Researcher: The target is the ribosomal-processing cysteine protease Prp from Fusibacter: MIKVIFATARNHFSGIKVTGHAYSDEPGRDLVCAAVSTLSQTLLNAIEVVGKIPEEEMLCQVEKGYLKFSIDSKWQSDSLDLVFKTILIGIEGIERTYPEYVKHIIKEVHEDVENF

The starting antibody Fv, numbered sequentially along each chain, is: VH: QVQLLQSGAELVRPGSSVKISCKASGYDFTRHFMHWVKQRPGQGLEWIGQILPGNGDTHYNGNFRDKATLTADKSSSTAYMHLSSLTSEDSAVYFCARIHQGRSKSNYWGQGTLVTVSA VL: DIQMTQSPASLSVSVGETVTITCRASENINNKLIWYQQKQGKSPQLLVYAASNLKDGVPSRFSGSGSGTQYSLKINSLQSEDFGSYYCQHGLYLPLTFGAGTKLEIK

In silico complex, binder last:
Amino acid sequence: MIKVIFATARNHFSGIKVTGHAYSDEPGRDLVCAAVSTLSQTLLNAIEVVGKIPEEEMLCQVEKGYLKFSIDSKWQSDSLDLVFKTILIGIEGIERTYPEYVKHIIKEVHEDVENF
Amino acid sequence: QVQLLQSGAELVRPGSSVKISCKASGYDFTRHFMHWVKQRPGQGLEWIGQILPGNGDTHYNGNFRDKATLTADKSSSTAYMHLSSLTSEDSAVYFCARIHQGRSKSNYWGQGTLVTVSA
Amino acid sequence: DIQMTQSPASLSVSVGETVTITCRASENINNKLIWYQQKQGKSPQLLVYAASNLKDGVPSRFSGSGSGTQYSLKINSLQSEDFGSYYCQHGLYLPLTFGAGTKLEIK
Repeated sequence: MIKVIFATARNHFSGIKVTGHAYSDEPGRDLVCAAVSTLSQTLLNAIEVVGKIPEEEMLCQVEKGYLKFSIDSKWQSDSLDLVFKTILIGIEGIERTYPEYVKHIIKEVHEDVENF
Repeated sequence: QVQLLQSGAELVRPGSSVKISCKASGYDFTRHFMHWVKQRPGQGLEWIGQILPGNGDTHYNGNFRDKATLTADKSSSTAYMHLSSLTSEDSAVYFCARIHQGRSKSNYWGQGTLVTVSA
Repeated sequence: DIQMTQSPASLSVSVGETVTITCRASENINNKLIWYQQKQGKSPQLLVYAASNLKDGVPSRFSGSGSGTQYSLKINSLQSEDFGSYYCQHGLYLPLTFGAGTKLEIK
């Protein structure tokens, strides 16, 4: 099961965590893993390139089949939320088609460096 | 200006443990990963692991998962590494470092702490 | 894990010469590559980040290049203060790994 968690704080998106997206030699699942990985990597790149957030201000931990990313509340904005929402729409579309492979949640966090 | 100041050299016996400190200043200690790196004499650099001091989240190199424990004290802006069950293979200089996983120029190192394990 | 293969292991050269140190990654690291200089008894010091960007204050005789899996550090007109050890490091995903190093000795 690929799990996608979008974090929010103070009514804005603050991060994403994606787990379980390593390949497993199950062709249908591996296609879904590739789609989720593309969307999550696009989110990170767009935050840096479009959001103009310095990479050193992005708390990012990347491993095979694990991605966790968050930003400080000082970088939150309506325009950044648009980037997050666009990716969320993509994830929701994959989940509707492949509910056996993908689940997502949106989790409210209360501190800038809260574990989620 | 970012500074990482490590505790002094340690001379310890096999089978014991040691705790090395790294005091950070000049930045928000809670918002940046702190890394630890091992360098044996005449050898290269080996990544031990990282901690996010703000929440205590850790990740270890598999080679060190049963050897090293990383902690942080937010109130003193100090990161710690505890090394257990010491052997001669653990004799090395240990560095704390603020490294970014991406393409950032954000890169700062402590001065190193020499640990010598001797009977 | 990503392996970083660095060569040469050592190099003995004269002041004024040009040297090139190479680093190969076992997979594409998307220019997430750092070069360090380390003097005897000191900590590593950042020279180049993002494969090709010089840290402020680093002399312009240093340059980094490469992409994908192949990266190089070049030192033009070597100076006596340039001797020491050089390491590459990737930052693509954990664990972070380093090249084995290149010891640069003045002939």

Modeller: Every structure and outcome here comes from a computed prediction of the interface, not from measurement.

Researcher: What does heavy-chain F33A, in CDR-H1, do to the starting design?

Modeller: Predicted binding is sharply reduced. The phenylalanine rests against target strand residues L59 and Q61, and with alanine the antibody cannot be placed reliably. A methyl group probably leaves too much of that surface uncovered.

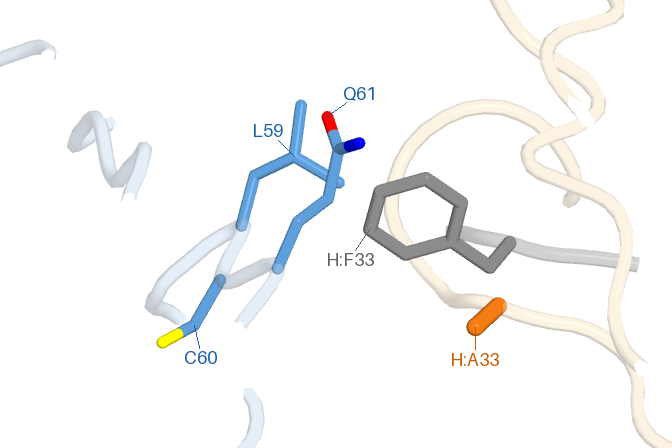
Heavy-chain F33A is shown with the old side chain in gray, the new one in orange, and target L59, C60 and Q61 in blue. Dashes in these pictures mark polar contacts in a single prediction; the discussion ignores those that don't recur across predictions.

Researcher: How about heavy-chain R31E/R103K, in CDR-H1 and CDR-H3?

Modeller: That variant ranks far lower, with no dependable binding geometry. Heavy-chain R31 forms salt bridges with target D72 and D112, while R103 only grazes target E55. Glutamate facing those aspartates would plausibly be repelled, though the effects of the two edits are not separated.

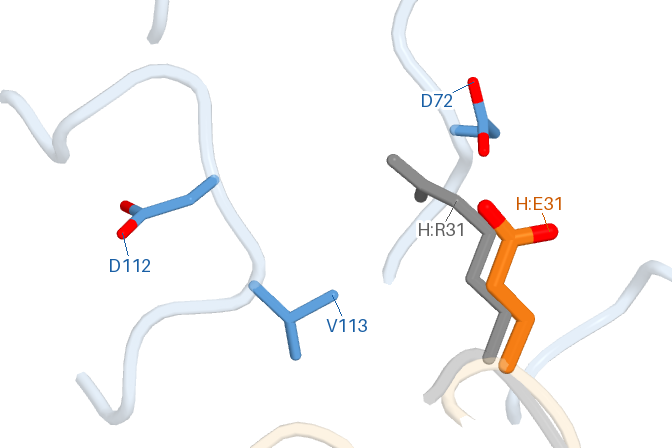
Heavy-chain R31E is shown with target D72, D112 and V113.

Researcher: And heavy-chain S106D/light-chain Y93D, in the two CDR3 loops?

Modeller: The calculation strongly disfavors it. Heavy-chain D106 sits more closely against target E56 than serine does, bringing like charges together. Light-chain D93 keeps the tyrosine's contacts with target V62 and E63 but loses K64. Heavy-chain R103 gains a salt bridge to target E48, while heavy-chain Q50 loses its hydrogen bond to target Q61. Either edit could be responsible.

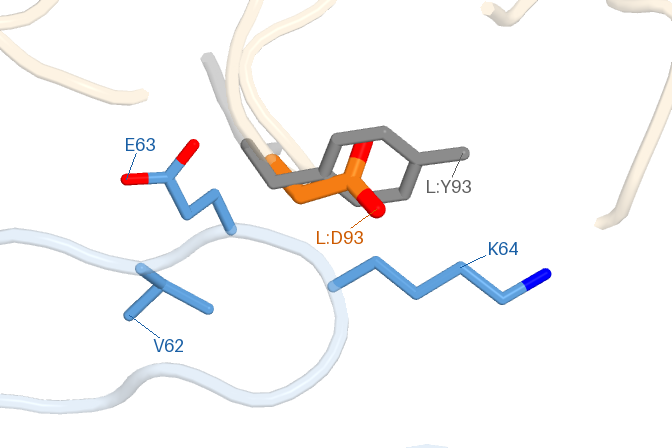
Light-chain Y93D appears beside target V62, E63 and K64.

Researcher: What happens with heavy-chain R31Y/L52H?

Modeller: Predicted affinity is much lower. The edits remove the arginine's charge and replace the CDR-H2 leucine that lies against target L59 with a more polar ring. The modelled complex is too uncertain to show what either new side chain touches.

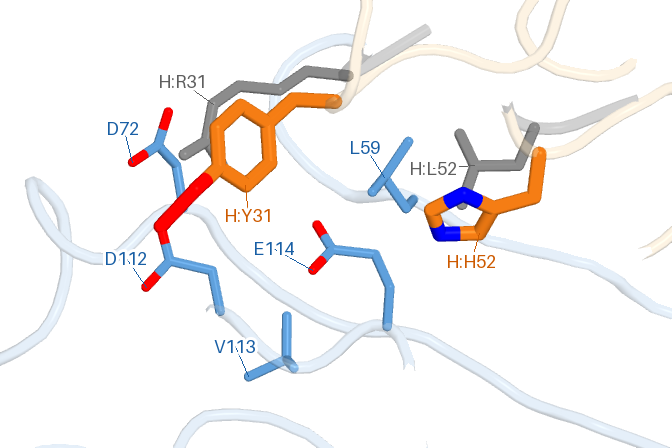
Heavy-chain R31Y/L52H is shown with target L59, D72, D112 and V113.

Researcher: What about heavy-chain R31S/L52W at the same positions?

Modeller: It also ranks far below the baseline and has no reliable placement. Serine cannot reproduce the arginine's salt bridges, and tryptophan may be too bulky beside target L59, but both explanations are inferences.

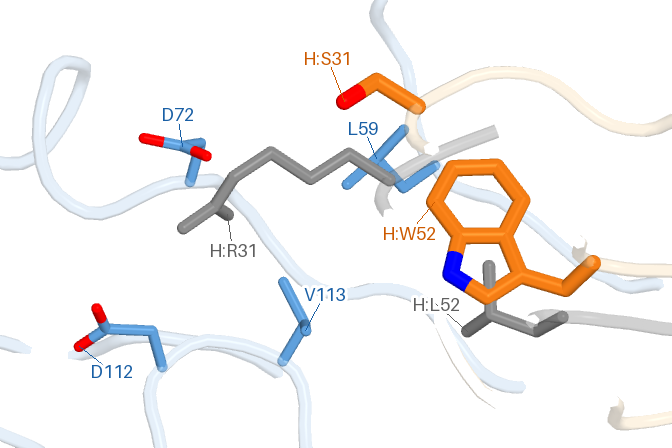
Heavy-chain R31S/L52W appears with target L59, D72, D112 and V113.

Researcher: And heavy-chain R31Y alone?

Modeller: Predicted binding is essentially unchanged, so the baseline keeps arginine. Tyrosine gives up the salt bridges but lies against target L59, I71, D72 and V113, and hydrogen bonds to the backbone of I71 and D72. These contacts appear to compensate. This points to L52H as the damaging edit in R31Y/L52H, at least alongside tyrosine.

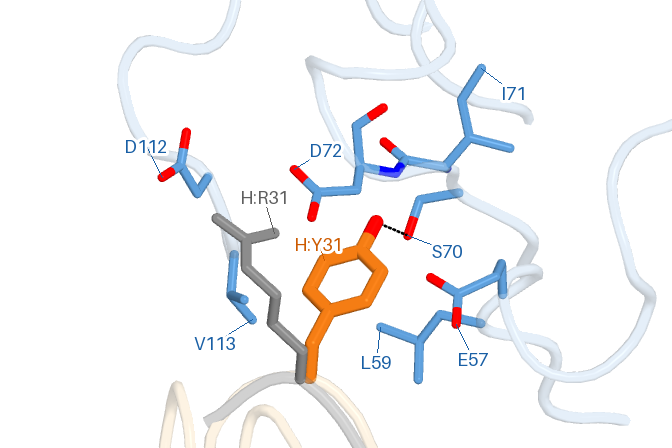
Heavy-chain R31Y is shown among target L59, I71, D72, D112 and V113.

Researcher: How does heavy-chain F33M/S104N fare?

Modeller: It is heavily disfavored, and no trustworthy complex emerges. Flexible methionine replaces the flat ring over target L59 and Q61, while asparagine replaces the CDR-H3 serine that hydrogen bonds to target E56. Either change in shape could spoil the fit.

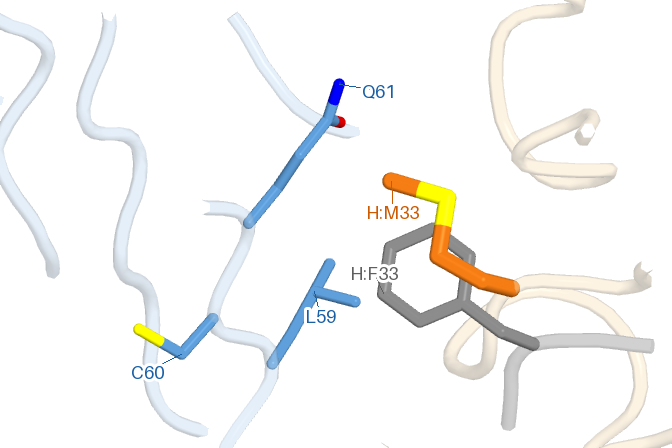
Heavy-chain F33M is shown with target L59, C60 and Q61.

Researcher: And heavy-chain F33I/S104D?

Modeller: Predicted binding is again greatly reduced, with the new contacts unresolved. Branched isoleucine may cover the target strand poorly, and aspartate puts a negative charge where serine bonds to target E56. The results fit a preference for phenylalanine at heavy-chain 33, although only F33A isolates that position.

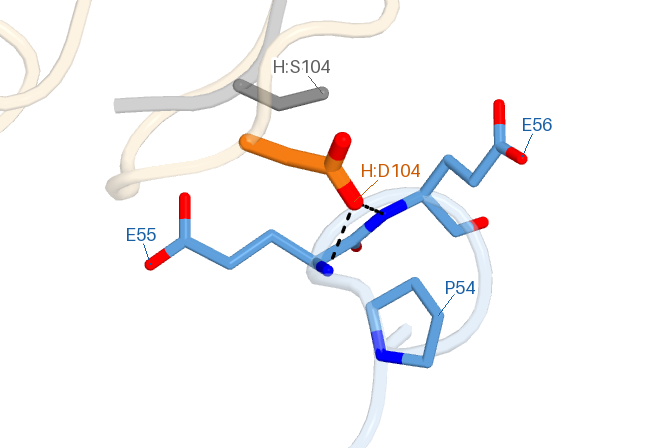
Heavy-chain S104D appears near target P54, E55 and E56.

Researcher: What does light-chain Y93E do?

Modeller: It ranks lower, so the starting design remains the baseline. Like tyrosine, glutamate contacts target V62, E63 and K64, and both it and light-chain E27 form new salt bridges with K64. Those contacts look helpful and do not explain the drop.

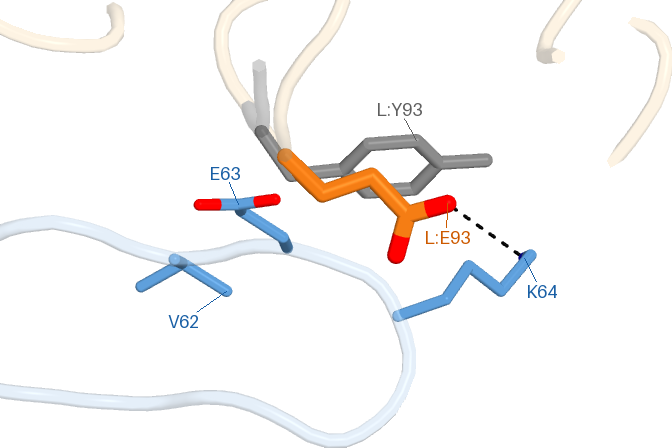
Light-chain Y93E is shown with target V62, E63 and K64.

Researcher: What about heavy-chain G102P, in CDR-H3?

Modeller: Predicted binding is improved, and this variant becomes the baseline. Glycine only brushes target E55, whereas proline settles against C60 on the target strand. Heavy-chain K105 and S106 gain backbone hydrogen bonds to target E55, although heavy-chain Q50 loses its bond to target Q61. Proline restricts the backbone, so it may hold the loop in a shape that suits both the strand and the nearby helix.

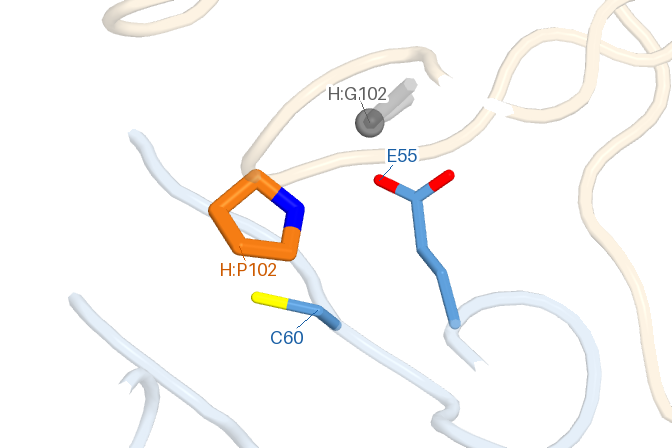
Heavy-chain G102P is shown with target E55 and C60.

Researcher: On that baseline, what does heavy-chain S106Y do?

Modeller: Predicted affinity is lower, so serine stays. It hydrogen bonds to target E56 and, through its backbone, to E55, while tyrosine simply leans on E56. Heavy-chain Q101 also loses its hold on target V62, and heavy-chain F33 its contact with target Q61, though heavy-chain N55 gains bonds to target V113 and N115. The large ring may displace the loop.

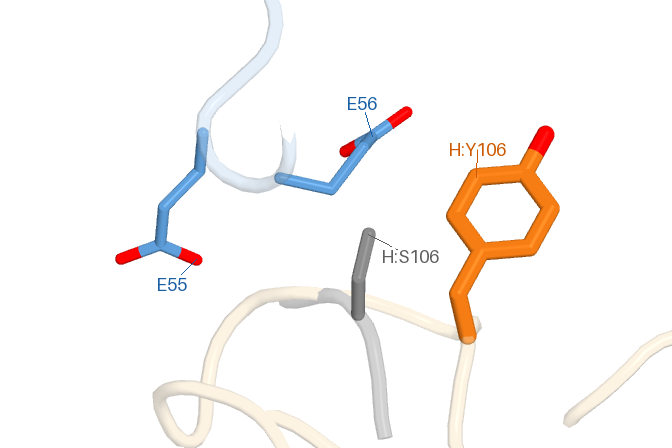
Heavy-chain S106Y appears beside target E55 and E56.

Researcher: And heavy-chain G54L, in CDR-H2?

Modeller: It ranks about level with the baseline and is not kept. Glycine is just within reach of target loop residues V113 and E114, and leucine makes fuller contact with E114. A nonpolar side chain against a charged one probably offers little.

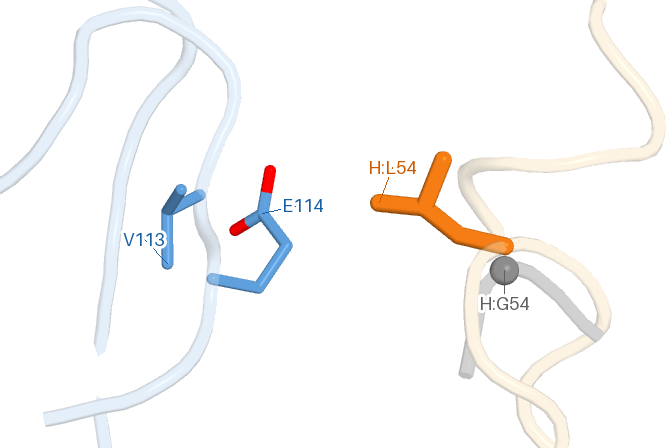
Heavy-chain G54L is shown with target V113 and E114.

Researcher: How does heavy-chain H100F/light-chain Y93E compare?

Modeller: It ranks far lower. In CDR-H3, histidine contacts target E55 and E56, but phenylalanine retains only E55. Light-chain E93 and E27 again pair with target K64, and heavy-chain N55 and R103 gain hydrogen bonds. However, heavy-chain Q101 and P102 lose their packing against target V62 and C60, respectively, so a looser fit along the strand may be the cost.

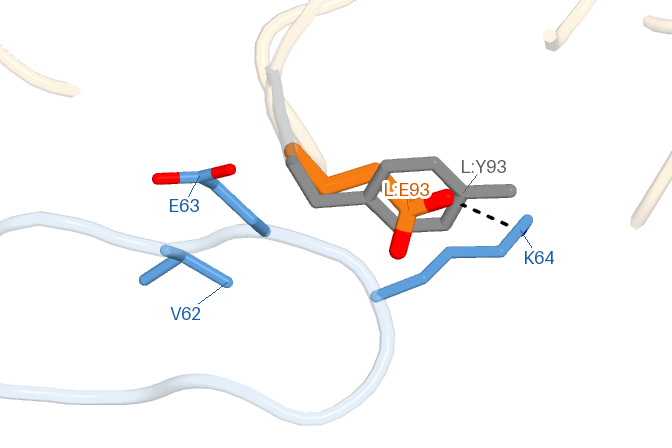
Light-chain Y93E appears with target V62, E63 and K64.

Researcher: What about heavy-chain H100F by itself?

Modeller: Predicted affinity is about the same, and histidine stays. Here phenylalanine keeps contact with both target E55 and E56. Heavy-chain Y108 comes against E56, while heavy-chain S106 loses its backbone bond to E55. This edit alone therefore does not account for the pair's large drop.

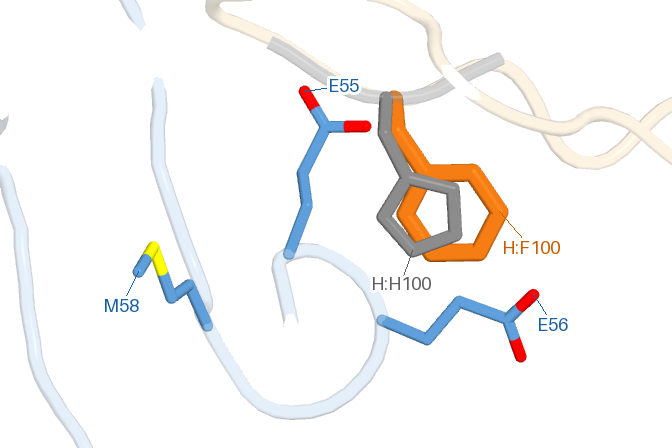
Heavy-chain H100F is shown with target E55, E56 and M58.

Researcher: And heavy-chain Q50S/light-chain L92V, in CDR-H2 and CDR-L3?

Modeller: The calculation strongly disfavors it and gives no convincing arrangement of the complex. In the baseline, heavy-chain Q50 only skims target Q61, as light-chain L92 does target V62. Such faint contacts do not explain the loss, though one or both residues may support the surrounding loops.

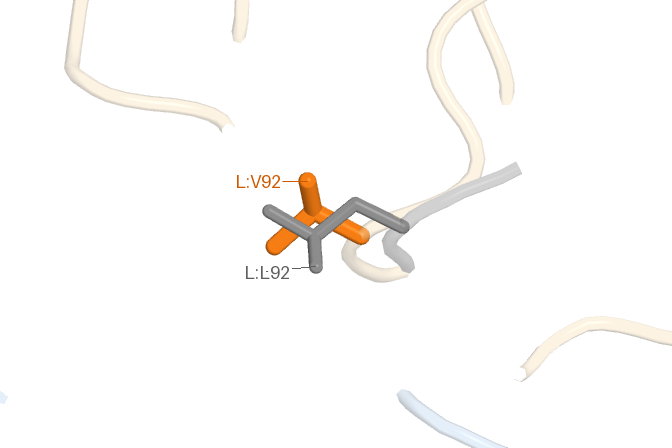
Light-chain L92V is shown with no target residue near enough to draw.

Researcher: What does light-chain Y93E alone do now that heavy-chain P102 is present?

Modeller: Predicted binding is effectively unchanged, and the baseline stays as it is. Glutamate preserves the tyrosine's contacts with target V62, E63 and K64, and the salt bridges from light-chain E93 and E27 to K64 reappear. Possibly offsetting them, heavy-chain Q101 loses packing against target V62 and heavy-chain S106 loses its backbone bond to target E55. The edit's effect seems to depend on the rest of the antibody.

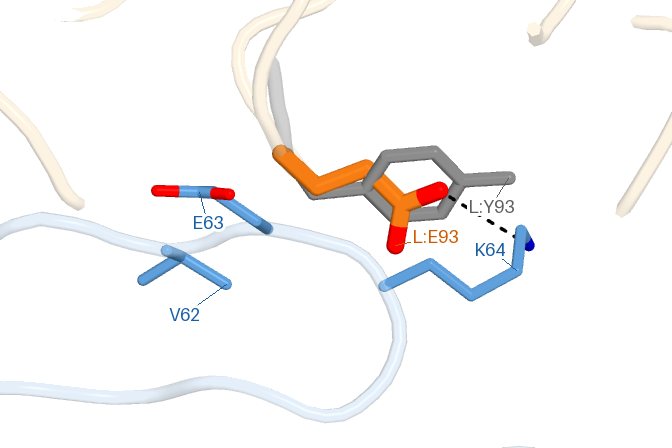
Light-chain Y93E is drawn beside target V62, E63 and K64.

Researcher: And light-chain Y93E/L96F?

Modeller: This variant ranks higher and becomes the baseline. Light-chain E93 and E27 form salt bridges with target K64, and heavy-chain Q101 gains contact with target Q61. Neither leucine nor phenylalanine at light-chain 96 touches the target consistently. Since Y93E alone is neutral on the same baseline, adding L96F appears to make the difference, perhaps by bracing the loops from within. Whether it helps without Y93E is unknown.

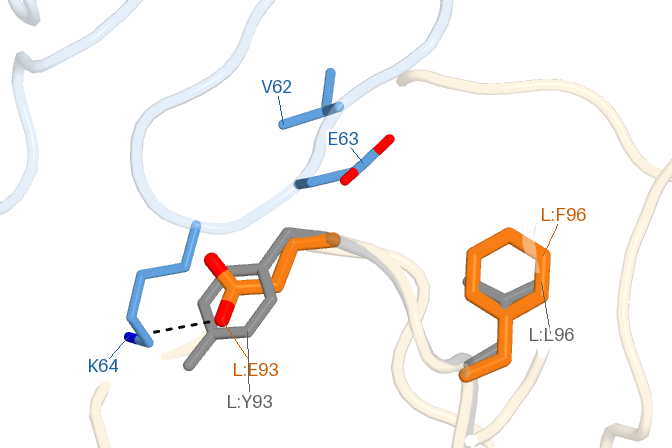
Light-chain Y93E/L96F is shown with target V62, E63 and K64.

Researcher: Which design is best overall?

Modeller: The one carrying heavy-chain G102P and light-chain Y93E/L96F, which ranks higher than the start and has a confidently predicted interface. Its sequence is: VH: QVQLLQSGAELVRPGSSVKISCKASGYDFTRHFMHWVKQRPGQGLEWIGQILPGNGDTHYNGNFRDKATLTADKSSSTAYMHLSSLTSEDSAVYFCARIHQPRSKSNYWGQGTLVTVSA VL: DIQMTQSPASLSVSVGETVTITCRASENINNKLIWYQQKQGKSPQLLVYAASNLKDGVPSRFSGSGSGTQYSLKINSLQSEDFGSYYCQHGLELPFTFGAGTKLEIK

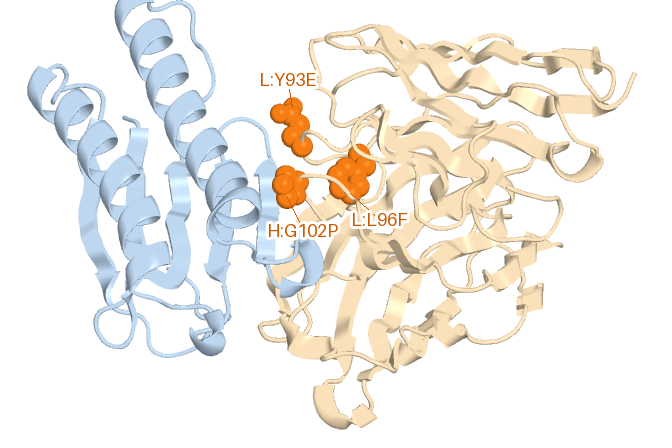
The whole final complex is shown with the target in pale blue, the binder in pale orange and the side chains that differ from the start as orange spheres.

Researcher: What does this target want from a binder?

Modeller: The predictions favor a close fit along the target strand from L59 to E63. That means phenylalanine at heavy-chain 33, leucine at heavy-chain 52 and proline at heavy-chain 102, with heavy-chain Q101 and light-chain L94 hydrogen bonding to the backbone of target V62.

Around the strand, heavy-chain 31 can meet target D72 with either arginine or tyrosine. Beside the target's acidic E55 and E56, a small serine is favored at heavy-chain 106, and heavy-chain 100 tolerates histidine or phenylalanine as a single edit. Glutamate at light-chain 93 pairs with target K64, but among these variants it is favored only together with phenylalanine at light-chain 96.

The predictions argue against stripping the ring from heavy-chain 33, putting tyrosine at heavy-chain 106, or shortening heavy-chain Q50 and light-chain L92 together. Acidic side chains facing target D72, D112 or E56 also look unfavorable, though that evidence comes only from paired edits. Combinations need their own assessment, since heavy-chain H100F and light-chain Y93E are each neutral on the same baseline yet strongly disfavored together.